User: The target is a tetratrico peptide repeat group 5 domain-containing protein from Alphaproteobacteria, possibly a single domain of it: MVEPRSADEGVLATLSRAKALIESHDFDSAVQVYFQLLKTELSGPLRGEVLTNLGAALCLLGRSETGPLAQARLDQAHHLLVSALPFRSRIQAPAAWATTRANLAMVHLARYQAGGDRDELLSGHLALDGIEQALSHTGETALRDWATAIRDQLIDLRERRRERR

The starting binder is a nanobody: QVQLQESGGGLVQAGGSLRLSCAASGNISGIFTVGWYRQAPGKEREFVASITSRGSTNYADSVKGRFTISRDNAKNTVYLQMNSLKPEDTAVYYCAVAAAFFSDKGRHAPYWGQGTQVTVSS

Where do they meet?

Expert: The site is mostly helical. The nanobody's CDR3 loop lies against target Ile22, Ala56, Leu60 and Trp146, among others, while CDR2 meets target Ala149 and Asp152. Numbering runs sequentially along each chain, without an antibody scheme. All structures and binding effects here are inferred by computation, and none is measured.

User: What happens with the binder replacements F102L and Y111P in CDR3?

Expert: The variant scores below the parent sequence, meaning the best design so far. Binder Phe102 sits among target Ile22, Phe27, Asn53, Ala56 and Ala57, and binder Tyr111 rests on target Leu60. The variant cannot be placed reliably, so its contacts are unknown, and neither replacement can be blamed alone.

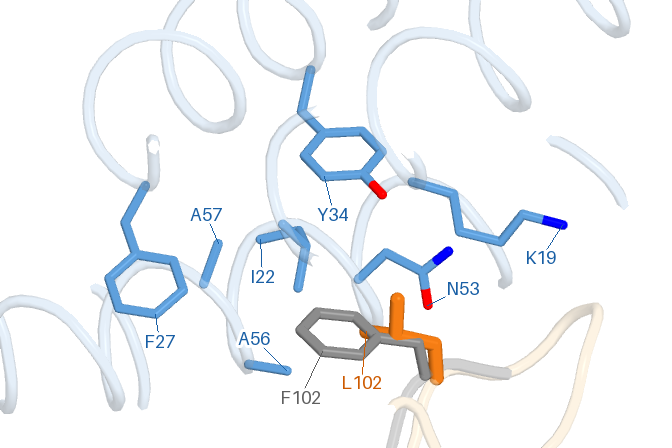
F102L is shown with the old side chain gray, the new one orange, and target residues including Ile22, Phe27 and Ala56 blue. Throughout, dashed lines are the polar contacts of just the one model drawn; some don't hold up in repeat predictions, and the text doesn't count them.

User: What about I28T in CDR1 with R107F in CDR3?

Expert: The pair is computed to be about neutral and is not kept. Binder position 28 has no stable target contact with either side chain. Binder Arg107 has none either, and phenylalanine there only grazes target Ala142.

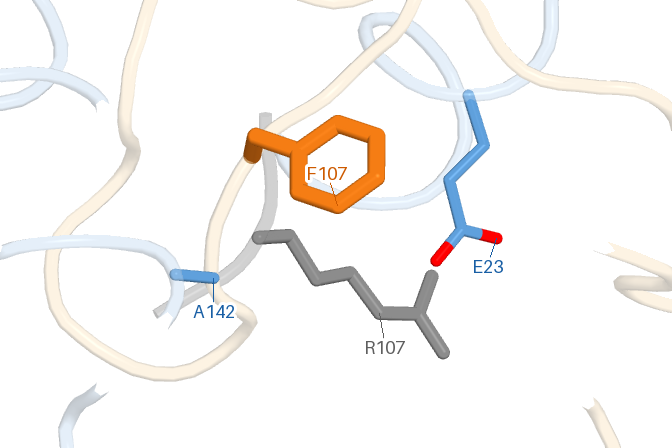
R107F is shown with target Glu23 and Ala142.

User: And T33L in CDR1 with H108Q in CDR3?

Expert: This variant is strongly favored by the calculation, and both replacements enter the parent sequence. Binder Thr33 hardly reaches target Ala149, whereas leucine lies against target Asp145, Trp146 and Ala149. Binder Gln108 brushes target Ala142, where histidine has no stable contact. Binder Thr52 also gains a hydrogen bond to target Asp152, and binder Arg54 reaches target Ile155. Leucine's larger nonpolar surface is a plausible contributor, though its effect is not isolated.

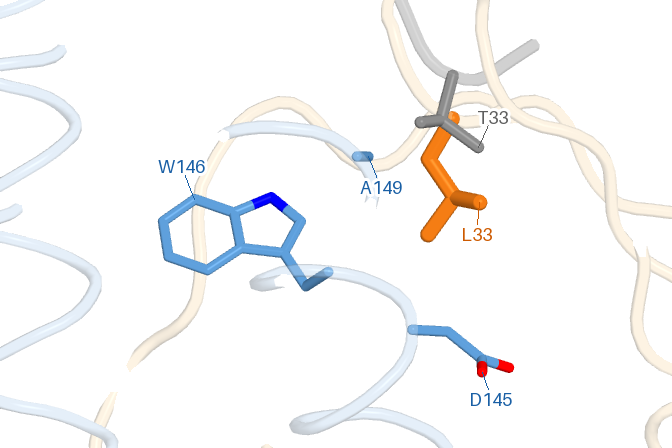
T33L is shown with target Asp145, Trp146 and Ala149.

User: How do F32D and L33A fare in CDR1?

Expert: They score far below the parent sequence. Binder Phe32 covers target Met106, Leu109, Ala149 and Gln153, next to the patch under binder Leu33. No dependable arrangement emerges for the variant, but putting a charge on this largely nonpolar surface while shortening its neighbor probably undermines the packing.

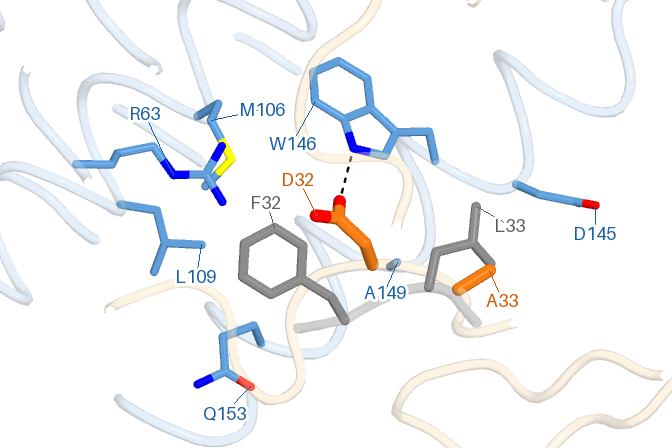
F32D and L33A are shown with target residues including Met106, Leu109, Trp146 and Ala149.

User: What does S56D do in CDR2?

Expert: It is computed to be highly unfavorable. Binder Ser56 lightly touches target Thr148 and Asp152, while aspartate holds no steady contact. Binder Leu33 and Thr52 also lose target Ala149, and binder Phe32 loses target Met106. Repulsion from target Asp152 may shift both loops.

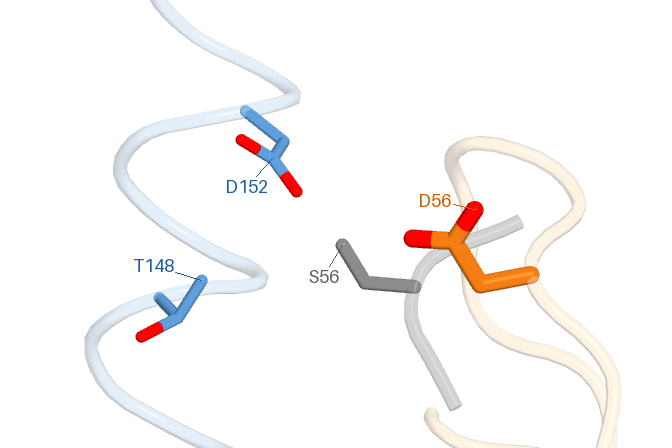
S56D is shown with target Thr148 and Asp152.

User: What about L33M together with F101Y in CDR3?

Expert: The calculation strongly disfavors them. Binder Met33 only skims the target residues that leucine covers. Binder Tyr101 retains phenylalanine's backbone hydrogen bond to target Asn103 and its packing with target Ala142, Leu143 and Trp146. Looser packing at 33 could matter, but so could the added hydroxyl in a nonpolar setting.

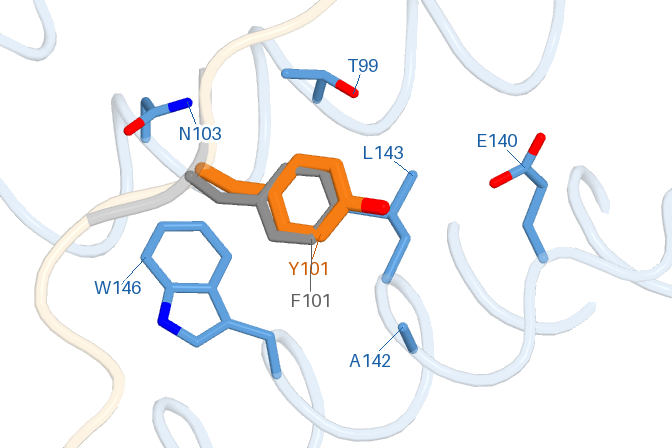
F101Y is shown with target residues including Asn103, Leu143 and Trp146.

User: And F102N alone?

Expert: It scores far below the parent sequence. The variant has no trustworthy placement. A small polar amide is presumably a poor substitute for a ring lying among target Ile22, Phe27, Ala56 and Ala57, and here the cost belongs to this one replacement.

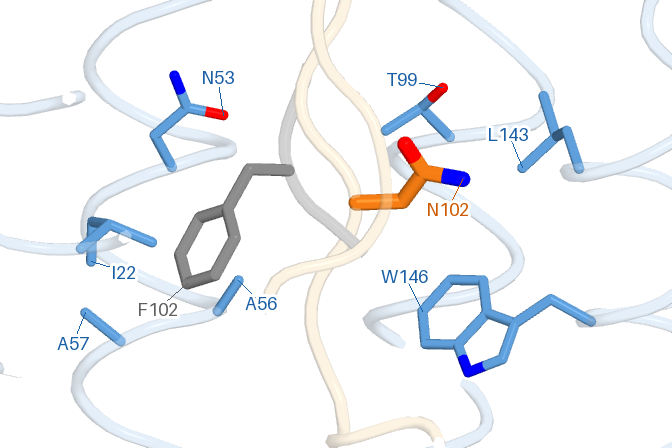
F102N is shown with target residues including Ile22, Asn53, Ala56 and Ala57.

User: What comes of T52N in CDR2 and S103N in CDR3?

Expert: The pair is heavily disfavored. Binder Thr52 contacts target Thr148 and Ala149 and hydrogen-bonds to target Asp152; asparagine merely brushes target Asp145. Binder Asn103 preserves serine's hydrogen bonds to target Asn53 and Arg88, but its packing moves from target Thr52 to Glu49. A new salt bridge between binder Arg54 and target Asp152 apparently does not compensate.

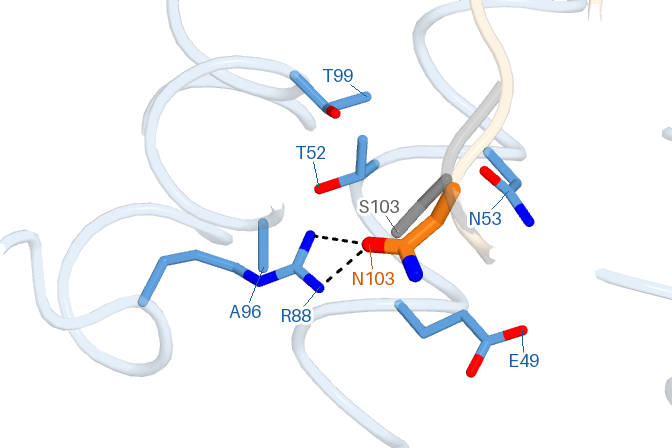
S103N is shown with target residues including Glu49, Thr52, Asn53 and Arg88.

User: How about N58R in CDR2 with S103R?

Expert: These are computed to be very unfavorable. Binder Arg58 trades asparagine's hydrogen bond and packing with target Asp145 for a salt bridge. Binder Arg103 pairs with target Glu140 but loses the bond to target Arg88. Binder Thr52 and Arg54 also lose packing, suggesting that the long side chains disturb the fit despite finding opposite charges.

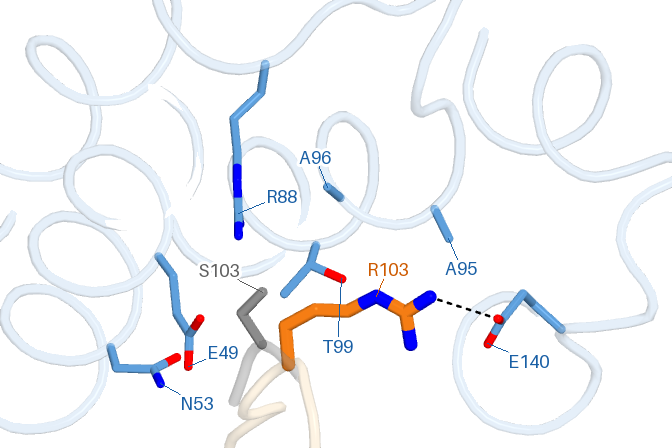
S103R is shown with target residues including Arg88, Thr99 and Glu140.

User: What about S103G and Y111F?

Expert: The variant scores below the parent sequence. Binder Gly103 bonds to target Asn53 and Arg88 through its backbone but lacks serine's contact with target Thr52. Binder Phe111 keeps tyrosine's current partner, target His25, and adds target Phe27. Binder Arg107 loses a salt bridge to target Glu23. That loss or glycine's flexibility may outweigh the added packing.

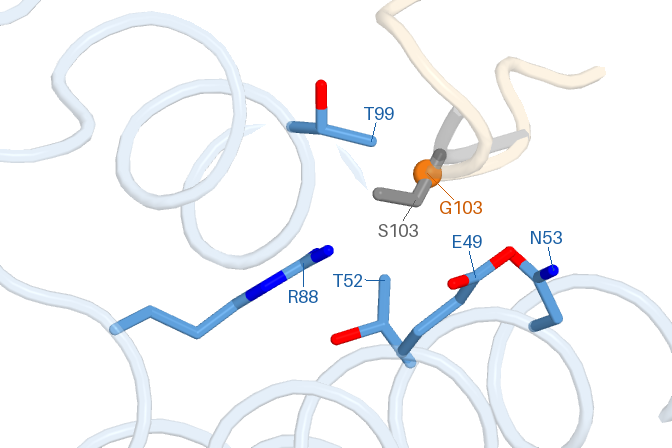
S103G is shown with target residues including Thr52, Asn53 and Arg88.

User: And T52L with S53L in CDR2?

Expert: The calculation disfavors the pair. Binder Leu52 still meets target Thr148 and Ala149, and binder Leu53 meets target Gln153, but the original hydrogen bonds to target Asp152 and Asp156 disappear. Small hydroxyl side chains seem better suited to this acidic helix face.

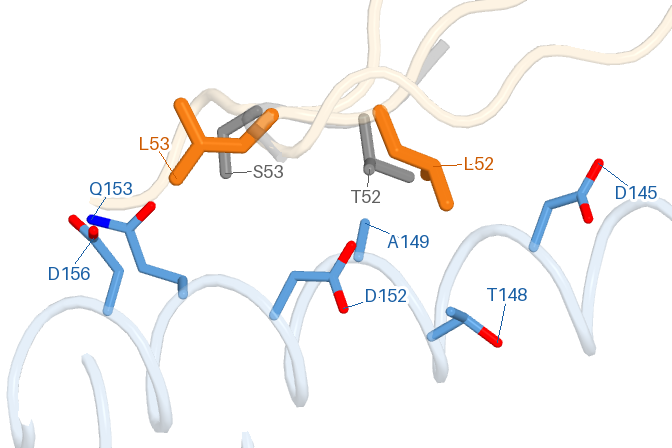
T52L and S53L are shown with target residues including Asp152, Gln153 and Asp156.

User: What do F32L in CDR1 and A98M in CDR3 do?

Expert: They score above the parent sequence, and both are carried forward. Binder Leu32 keeps the ring's contacts with target Met106, Leu109, Ala149 and Gln153, so this patch appears not to need an aromatic. Binder Met98 makes a backbone hydrogen bond to target Trp146, which alanine only grazes. Either replacement could account for the gain.

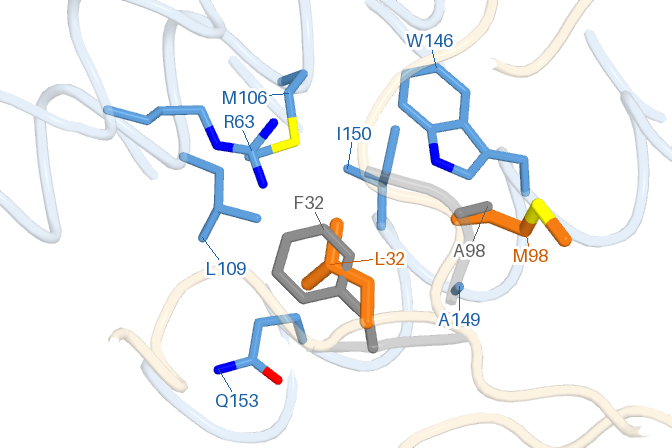
F32L and A98M are shown with target residues including Met106, Leu109 and Trp146.

User: How do N58Y and F101I compare?

Expert: They fall far below the new parent sequence. Binder Tyr58 touches target Asp145 without asparagine's hydrogen bond. Binder Ile101 retains target Asn103, Leu143 and Trp146 but loses Ala142, and binder Ser53 loses its bond to target Asp156. Both the missing polar links and the exchange of a flat ring for a branched chain may contribute.

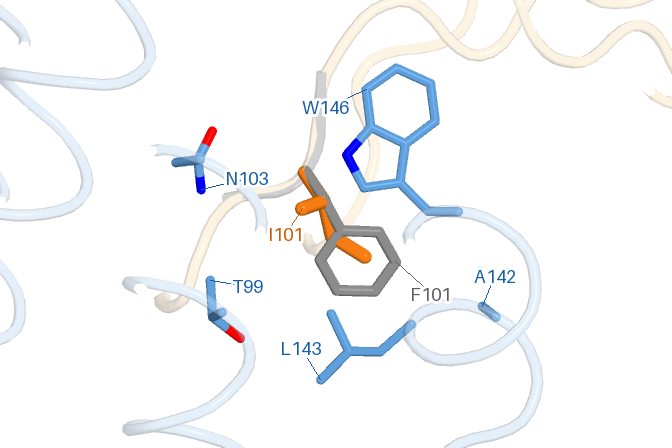
F101I is shown with target residues including Ala142, Leu143 and Trp146.

User: What about A100V in CDR3?

Expert: It is computed to be unfavorable. Alanine and valine both rest on target Leu60, but with valine, binder Leu33 loses its packing against target Trp146. The extra bulk may nudge the neighboring interface out of position.

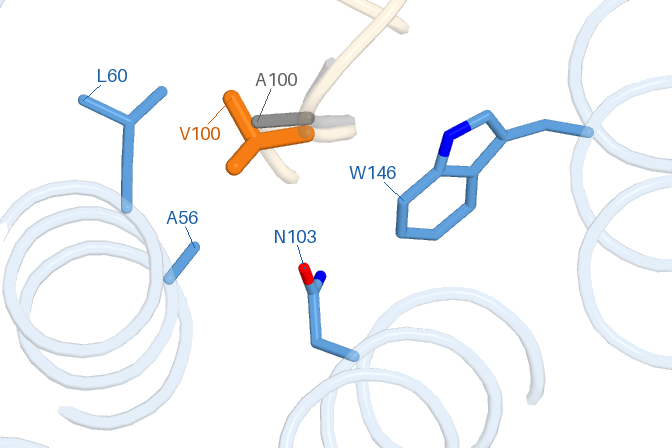
A100V is shown with target Ala56, Leu60, Asn103 and Trp146.

User: And S53K with A99D in CDR3?

Expert: This variant is strongly disfavored. Binder Asp99 keeps alanine's backbone bond to target Arg63, adding a salt bridge there and contact with target Leu60. However, binder Lys53 gives up serine's bond to target Asp156 and scarcely reaches target Gln153, while binder Thr52 loses its bond to target Asp152. Disruption of CDR2 may outweigh the new charge pair.

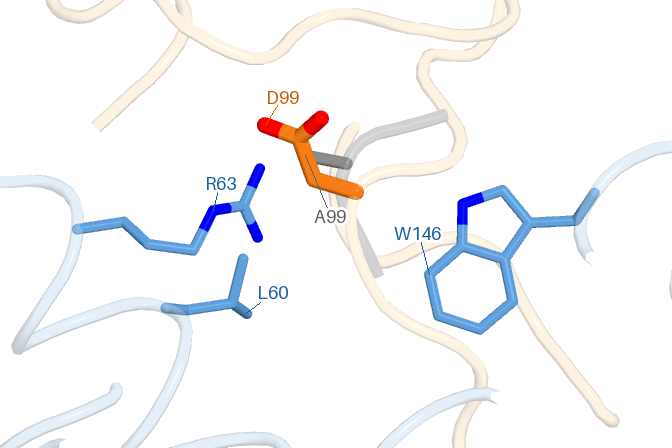
A99D is shown with target Leu60, Arg63 and Trp146.

User: What happens with S53F and R54G?

Expert: The result scores far below the parent sequence. Binder Arg54 lies along target Asp152, Ile155 and Asp156 and forms salt bridges with target Asp156 and Glu159; glycine keeps none of this. Binder Phe53 meets target Gln153 in place of serine's bond to target Asp156. The acidic patch thus loses polar partners, a likely reason for the drop.

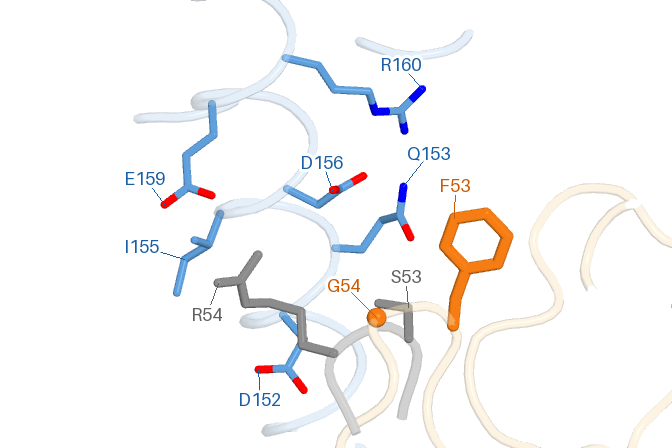
R54G and S53F are shown with target residues including Ile155, Asp156 and Glu159.

User: How about A99H and Y111V?

Expert: They score about level with the parent sequence, which stays unchanged. Binder His99 preserves the backbone bond to target Arg63, and binder Val111 only brushes target His25, where tyrosine sits closely. Both positions appear to have some latitude, unless opposing effects cancel.

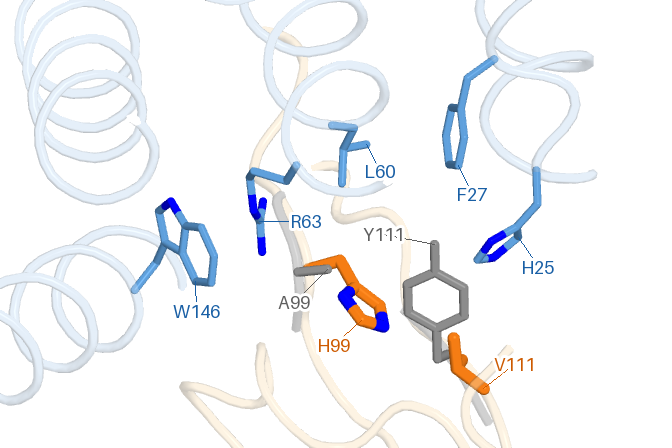
A99H and Y111V are shown with target residues including His25, Leu60 and Arg63.

User: What does M98P do?

Expert: It is favored by the calculation and joins the parent sequence. Binder Pro98 lies against target Trp146 in place of methionine's backbone hydrogen bond, and binder Leu32 now reaches that tryptophan too. Binder Ala99 loses its backbone bond to target Arg63. Closer nonpolar packing, perhaps with a stiffer loop, seems to outweigh the lost bonds.

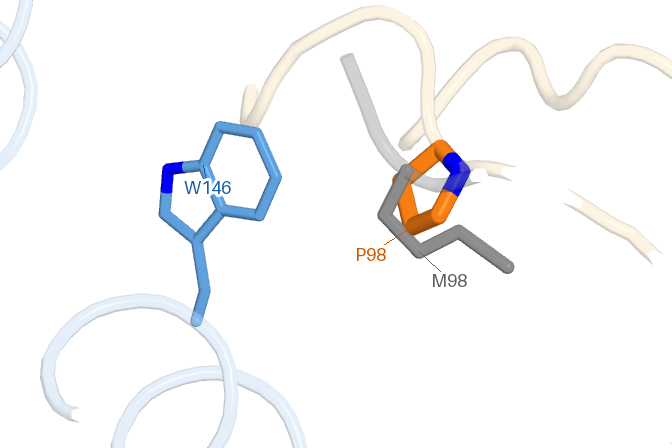
M98P is shown with target Trp146.

User: Which design comes out best overall?

Expert: The one carrying F32L, T33L, A98P and H108Q relative to the start, which it far outscores in the calculation: QVQLQESGGGLVQAGGSLRLSCAASGNISGILLVGWYRQAPGKEREFVASITSRGSTNYADSVKGRFTISRDNAKNTVYLQMNSLKPEDTAVYYCAVPAAFFSDKGRQAPYWGQGTQVTVSS

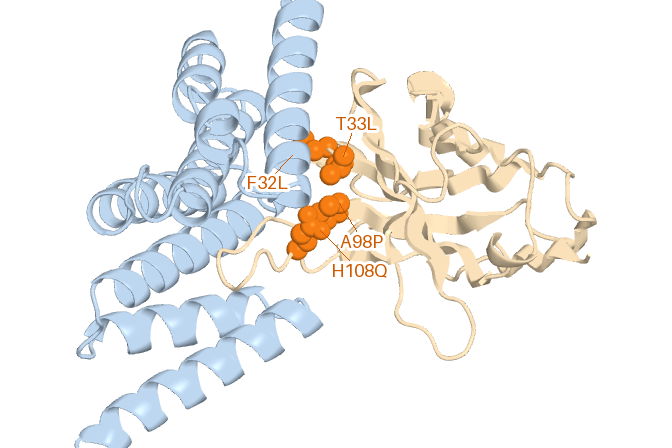
The whole final complex is shown with the target pale blue, the binder pale orange and side chains that differ from the start as orange spheres.

User: What does this target want from a binder?

Expert: The predictions favor nonpolar packing on and around target Trp146, supplied by binder Leu32, Leu33, Pro98 and Phe101. They also favor binder Phe102 against target Ile22, Ala56 and Ala57, a small alanine at binder 100 beside target Leu60, and serine at binder 103 bonding to target Asn53 and Arg88.

Along the acidic helix, they favor compact hydrogen-bonding side chains: binder Thr52 and Ser56 for target Asp152, binder Ser53 for target Gln153 and Asp156, and binder Asn58 for target Asp145. Binder Arg54 supplies positive charge for target Asp156 and Glu159.

Single replacements argue against aspartate at binder 56, valine at 100 and asparagine at 102. Paired replacements argue, less specifically, against charge at 32, shrinking 33 or 54, replacing Phe101, and enlarging 52, 53, 58 or 103. A new salt bridge is not predicted to help when the surrounding packing and hydrogen bonds are lost with it.